The target was a HicA family toxin of a type II toxin-antitoxin system from the Terrabacteria group: MTRLEKLVELFLRKPSEVSFQDVVKVLEAFGYKERPSKSGHRVFTKMGEYAITVPTVKGRRVKQAYVRKILERLGLEEWYEKQHNP

The starting design was a helical minibinder of 74 residues: SLIEDTLDYMDYVKDNYEDEDPEDVYEQMDFAENKIEELEDEKEKKKYKKRFKKLQKVVLKVMKKKIKEMLKNQ

Predicted structure:
Amino acid sequence: MTRLEKLVELFLRKPSEVSFQDVVKVLEAFGYKERPSKSGHRVFTKMGEYAITVPTVKGRRVKQAYVRKILERLGLEEWYEKQHNP
Amino acid sequence: SLIEDTLDYMDYVKDNYEDEDPEDVYEQMDFAENKIEELEDEKEKKKYKKRFKKLQKVVLKVMKKKIKEMLKNQ
Repeated sequence: MTRLEKLVELFLRKPSEVSFQDVVKVLEAFGYKERPSKSGHRVFTKMGEYAITVPTVKGRRVKQAYVRKILERLGLEEWYEKQHNP
Repeated sequence: SLIEDTLDYMDYVKDNYEDEDPEDVYEQMDFAENKIEELEDEKEKKKYKKRFKKLQKVVLKVMKKKIKEMLKNQ
């Protein structure tokens, strides 16, 4: 299982929090780029897609509500199933 | 929501416009406006239109400023 697949599996468990670094890794793997920001609200964009805003706790942690938002926006459940049930 | 995320991006651009590509900014504004117009709930639509118009004014102002700066440096 790839490192991306393990990370997506973590998100699919819907943990109460994940690290912001893990959020960045997932979003970048799906073609989003982080916009420079001075605020605790981190913004990610991808051409042709709606922006994704990720509030953080002390710049380090991302709460479950936003884990679920990312799951839905990226279709991670469907993506994971395709990796394991071709 | 998709509307909230695009409006949040516009709010981000208001204060951070120097690093943003105007084409990306305009695309997100189009996404927000189009999605707001699709709403069936008139109360919700009015709320988002008001917020969108307020943000649009400021974002367009800073984008004009950035584009002038870009053209000067060509």

The site comprised target strand residues H41, V43, T45, K46, I52 and T53, two loop segments (R35 to S37 and M47 to A51), and the helical residues K69 and R73. On the binder's first helix, D5 formed salt bridges with target K69 and R73, Y9 covered target V43 and T45, and Y12 lay along the target's R35 loop. Binder E20 paired with target R35, while E27, Q28 and F31 on the binder's second helix held the other loop. Every structure and outcome here reflects how a structure prediction model saw the interface, not a laboratory measurement.

The first round made the binder substitution D24L, and predicted affinity increased greatly. The aspartate, on the second helix, had only grazed target M47, whereas leucine settled against both M47 and T45. A nonpolar side chain probably suited the methionine and the threonine methyl better than a carboxylate, which is costly to withdraw from water. Binder D5 also gained a hydrogen bond to the backbone of target T53. This variant became the working design.

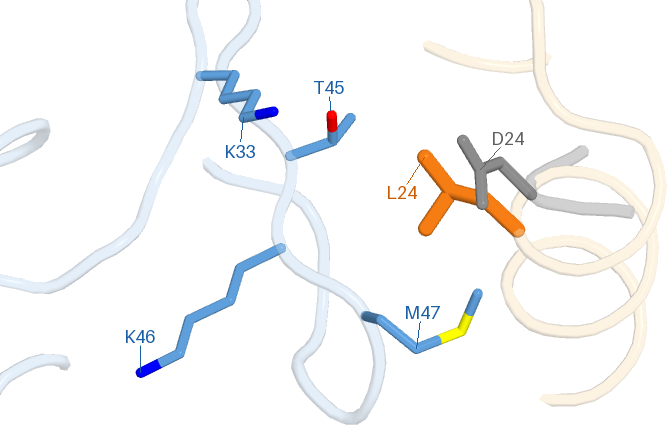
D24L beside target T45, K46 and M47, with the old side chain gray, the new one orange and target residues blue. Each close-up shows one of several predicted models, with close polar atoms joined by dashes; some don't hold up in repeat predictions, and the text doesn't count them.

Round two added L2K and E18Q, giving a design more likely to bind, by the model. Lysine kept the leucine's contacts with target Y50 and R73, and binder K35 now reached Y50 too. Position 18 had no lasting contact before or after. The contacts did not clearly explain the gain, and both substitutions were carried forward.

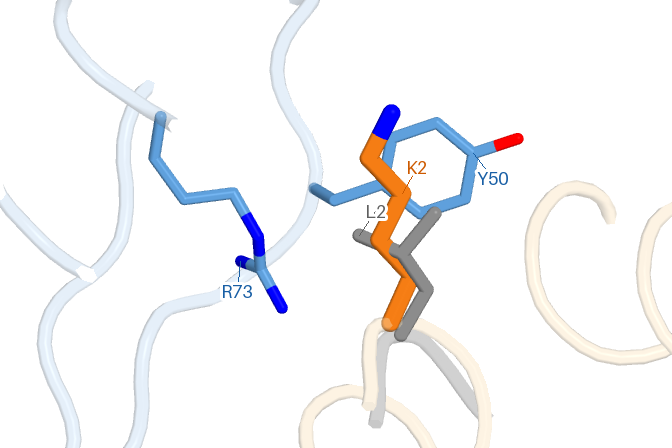
L2K beside target Y50 and R73.

With Y12W and E23F in round three, predicted affinity decreased. Tryptophan stayed against target R35 and P36 and hydrogen-bonded to the P36 backbone, but gave up S37. Phenylalanine scarcely reached target M47, where the glutamate had rested, and binder D8 left target T53. Either larger ring may have fitted less well, and neither was kept.

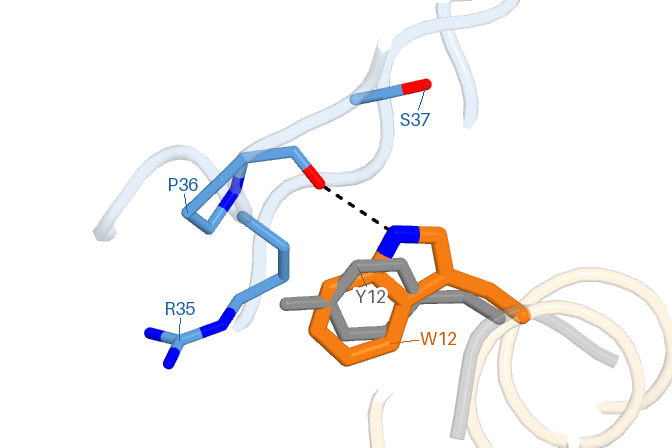
Y12W beside target R35, P36 and S37.

Round four tried Y9R and Y12R, and the model judged binding far less likely. It could no longer place the binder reliably. The two tyrosines had covered target V43, T45 and the loop from R35 to S37. Arginines would remove those aromatic surfaces and bring positive charge near target R35, a plausible double penalty.

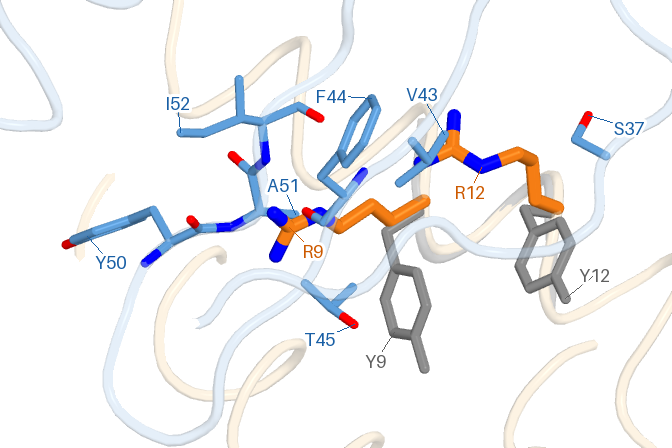
Y9R and Y12R laid onto the earlier design's pose, with target residues including S37, V43 and T45.

In round five, S1W with Y12R sharply decreased predicted affinity, again leaving no dependable model of the complex. The binder's terminal serine had only brushed target R73, whereas its Y12 had lined a target loop. Suspicion fell on Y12R, common to both rounds, although it was not tested alone.

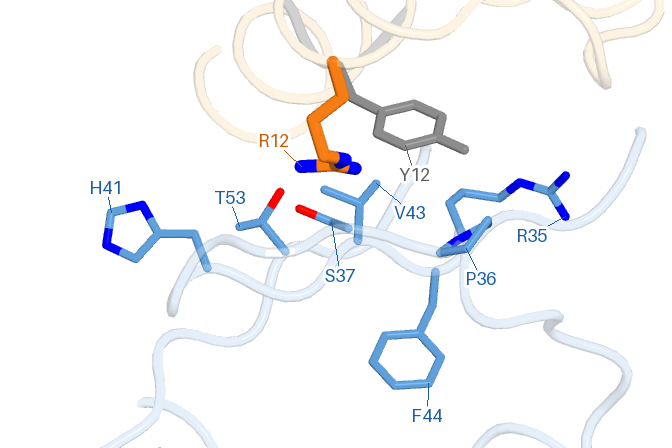
Y12R laid onto the earlier design's pose, with target residues including R35, P36 and S37.

Round six combined K2L and D5E, and predicted affinity fell steeply. Leucine still met target Y50 and R73. Glutamate preserved the salt bridges to target K69 and R73, but lay against A51, I52 and K69 instead of I52 and T53. Binder D8 and K35 lost their respective contacts with target T53 and Y50. The extra methylene may have displaced the helix even though charge was conserved, and losing the lysine may have contributed.

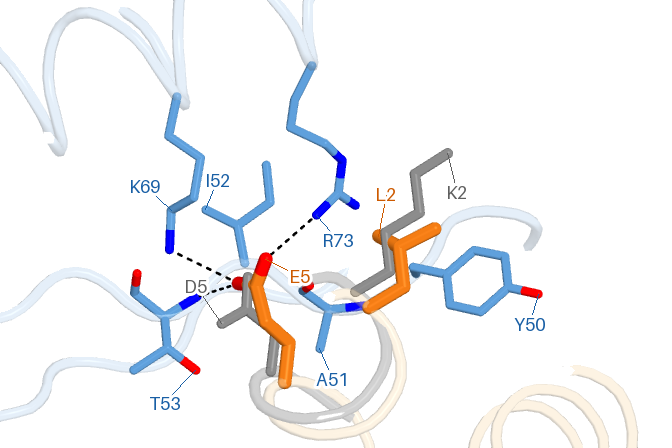
D5E and K2L among target Y50, I52, T53, K69 and R73.

D21F and F31V, in round seven, made binding less likely by the model. The binder's loop aspartate had skimmed target M47, and its replacement found no steady partner. Valine still touched target G48, E49 and Y50. The first helix gained some contacts, but its D5 lost hold of target I52 and T53, suggesting an unfavorable shift in how the binder sat.

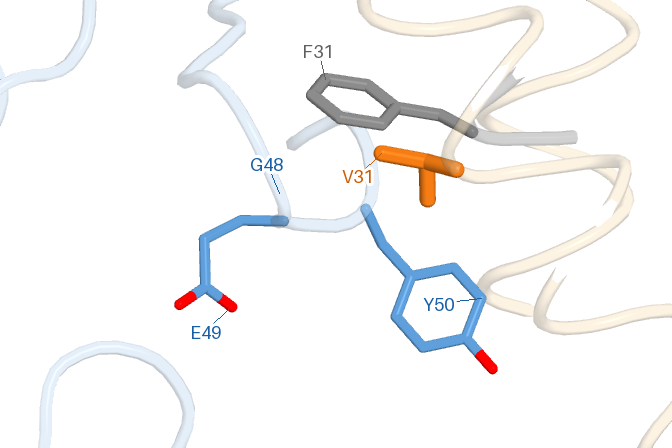
F31V beside target G48, E49 and Y50, with the old binder laid onto the new pose.

Round eight paired K2L with E27S, and predicted affinity decreased. Position 2 kept the same partners. Serine lost the glutamate's hydrogen bond to the backbone of target G48 and most of its contact with M47. That was the visible change, but not necessarily the cause, since K2L also undid part of round two.

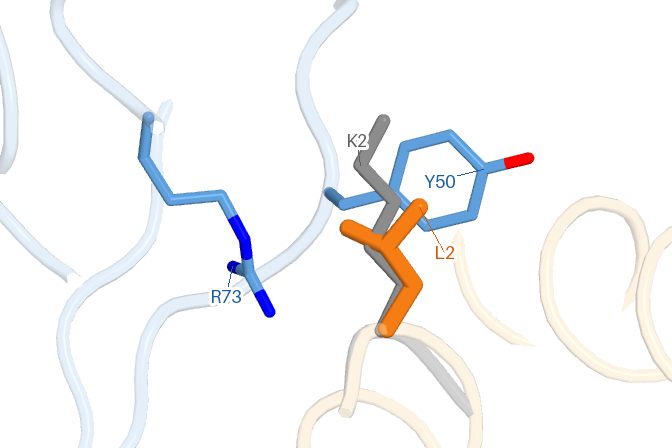
K2L beside target Y50 and R73.

After L24M and K35L in round nine, predicted affinity was about the same. Methionine covered target T45 and M47 and extended to K46, while leucine replaced lysine against target Y50. Both places appeared to accept another aliphatic chain, but the working design stayed as it was.

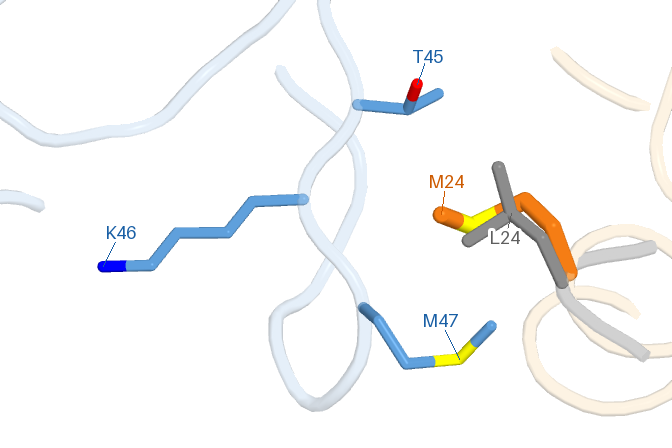
L24M beside target T45, K46 and M47.

Round ten tested E27S with F31M, and the model found binding about as likely as before. Methionine took over the ring's contacts with target G48, E49 and Y50. Serine again gave up the bond to target G48 and some packing was lost elsewhere, while binder T6 and D8 gained hydrogen bonds to target A51 and T53. The G48 bond thus seemed dispensable, pointing to K2L as the likelier liability in round eight.

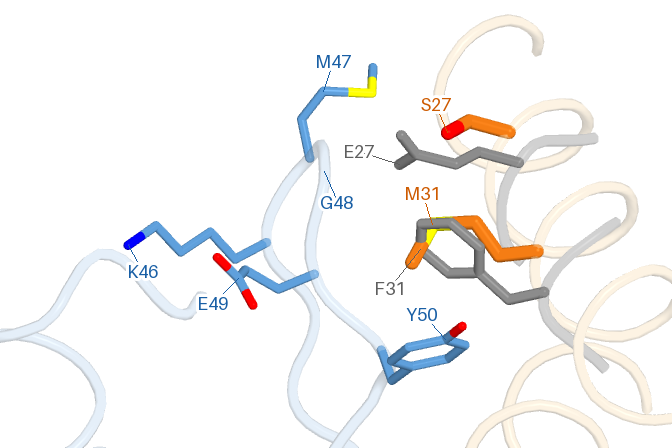
F31M and E27S along target K46 to Y50.

The substitutions of round eleven, N16S and K35M, decreased predicted affinity. Serine, like asparagine, only grazed target P36, methionine kept the lysine's contact with target Y50, and binder D19 gained a contact with P36. These contacts did not explain the decline.

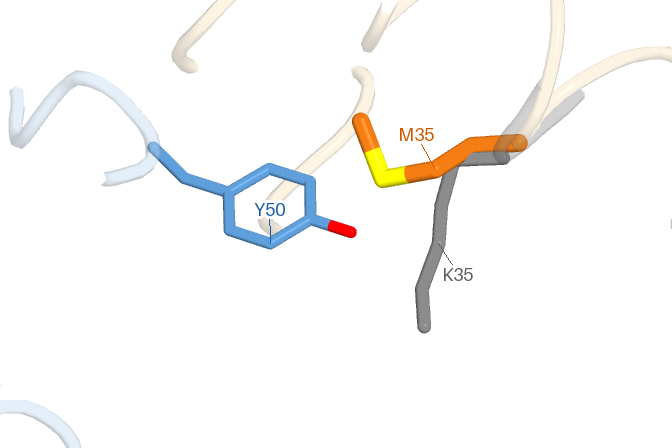
K35M beside target Y50.

E23A, alone in round twelve, left predicted affinity essentially unchanged. Alanine surrendered most of the glutamate's contact with target M47, so that contact probably contributed little.

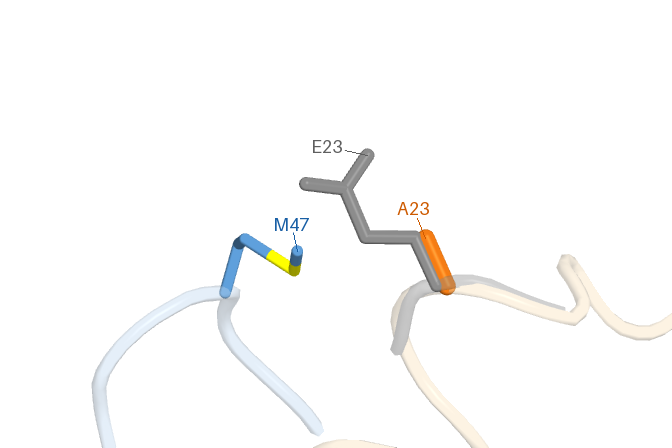
E23A beside target M47.

Round thirteen made E4D, and the design was about equally likely to bind, by the model. Neither acid at this first-helix position steadily touched the target, so side-chain length presumably mattered little there.

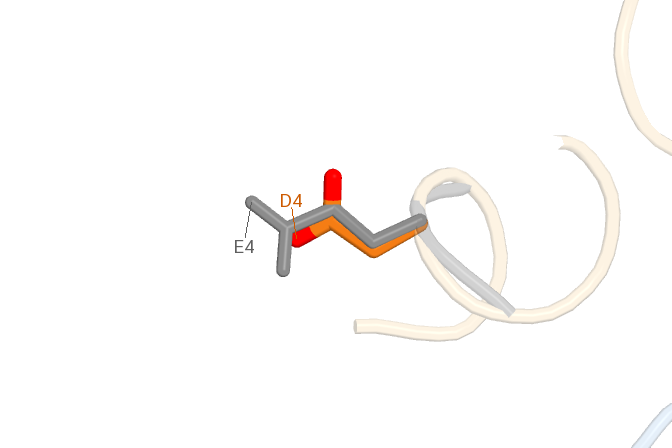
E4D, with no target residue close enough to be drawn.

Round fourteen introduced E20D and E27D, and predicted affinity decreased greatly. The shorter acids kept their partners, target R35 for position 20 and target M47 and G48 for position 27. However, binder Q28 traded a hydrogen bond to the backbone of target A51 for one to K46, and binder T6 moved from target Y50 to the A51 backbone. Binder D8 also left target T53. Holding the same partners with less reach may have pulled the interface out of position.

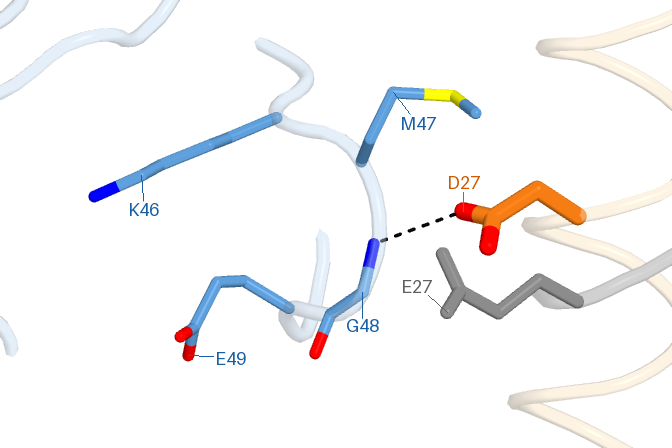
E27D beside target K46, M47, G48 and E49.

In round fifteen, F31M by itself made no appreciable difference to predicted affinity. Methionine retained target E49 and Y50 but not G48. Binder T6 and Q28 lost some packing, while binder D8 gained a hydrogen bond to target T53. An aromatic ring was apparently not essential at position 31.

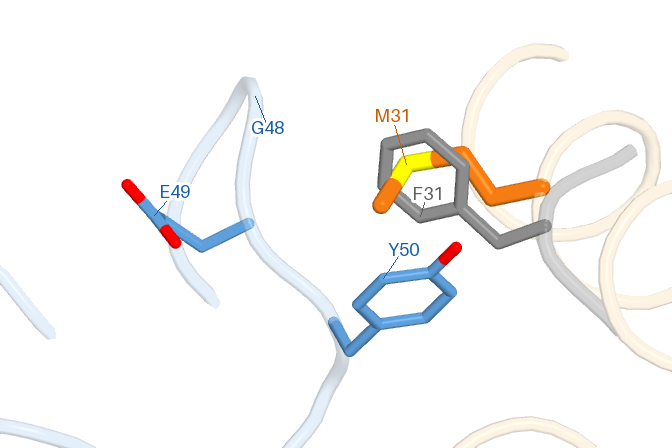
F31M beside target G48, E49 and Y50.

With E23M in round sixteen, predicted affinity held roughly level. Methionine made only glancing contact with target M47, less than glutamate had. Like phenylalanine and alanine, it suggested that position 23 was poorly placed to use this nonpolar surface.

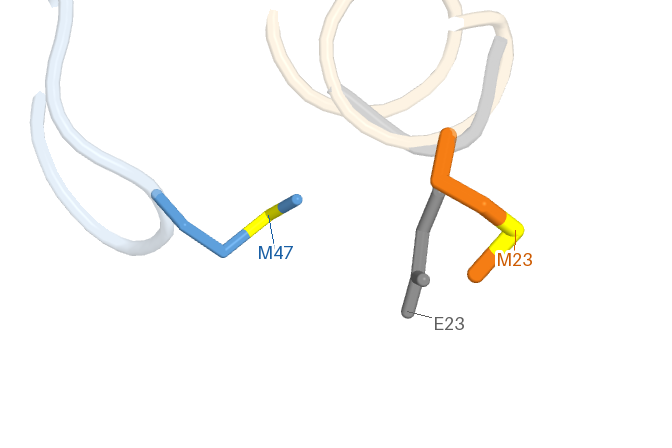
E23M beside target M47.

Round seventeen combined L24D and F31I, making the design far less likely to bind, by the model. No reliable arrangement of the complex emerged. Returning a charge to the leucine's place against target T45 and M47 reversed round one and probably did much of the harm. A beta-branched residue may also have fitted target G48 to Y50 less well than phenylalanine.

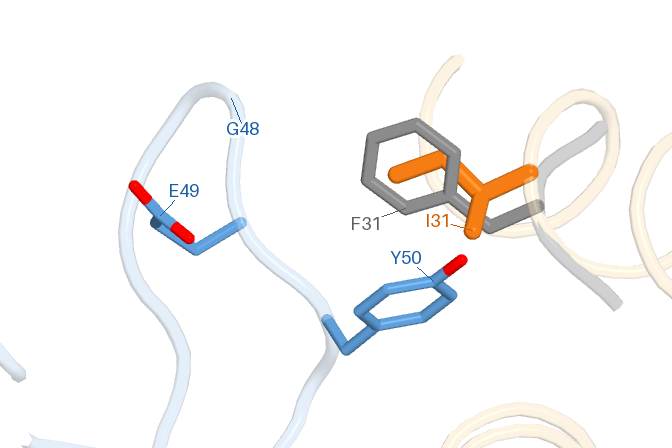
F31I beside target G48, E49 and Y50.

Round eighteen brought T6V and D19W, and predicted affinity increased. The aspartate had hardly reached target R35, whereas tryptophan hydrogen-bonded to it through its own backbone and lay against target P36. Proline rings often associate favorably with aromatic faces. Valine touched target Y50 more lightly than threonine had and brushed A51, which binder Y9 now also contacted. The new loop contacts offered a plausible explanation, but neither substitution was isolated. Both entered the working design.

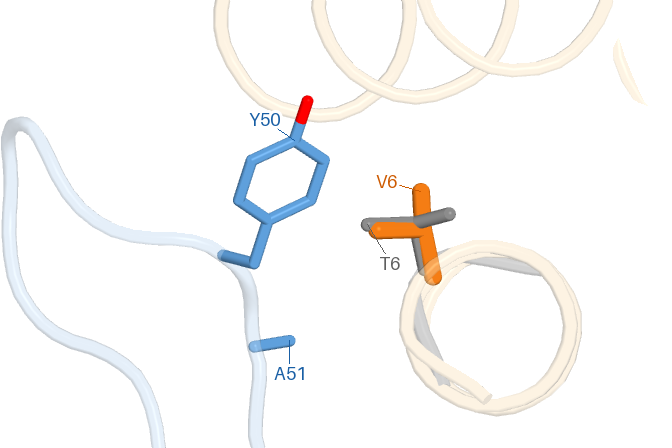
T6V beside target Y50 and A51.

The best design overall carried L2K, T6V, E18Q, D19W and D24L, with a confidently modelled interface and far higher predicted affinity than the start: SKIEDVLDYMDYVKDNYQWEDPELVYEQMDFAENKIEELEDEKEKKKYKKRFKKLQKVVLKVMKKKIKEMLKNQ

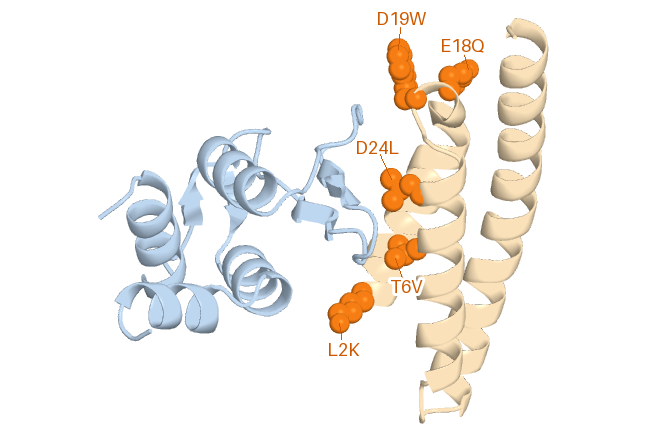
The whole final complex, with the target pale blue, the binder pale orange and side chains that differ from the start as orange spheres.

The predictions most clearly favored a nonpolar side chain, leucine or methionine, at binder position 24 against target T45 and M47. Paired substitutions gave less direct support to tyrosines at 9 and 12 over the target's strand surface and R35 loop, aspartate at 5 between target K69 and R73, lysine at 2 beside target Y50, and tryptophan at 19 against target P36. Binder E20 paired with target R35, binder Q28 bonded to the backbone of target E49 and A51, and either phenylalanine or methionine served at 31. Binder positions 4 and 23 tolerated the single substitutions tried.

The model disfavored designs with aspartate at binder position 24, arginines in place of the two tyrosines, or beta-branched residues at 31. It also disfavored those that lengthened the acid at 5 or shortened the acids at 20 and 27 together, suggesting that this target needed acidic groups with suitable reach as well as complementary charge.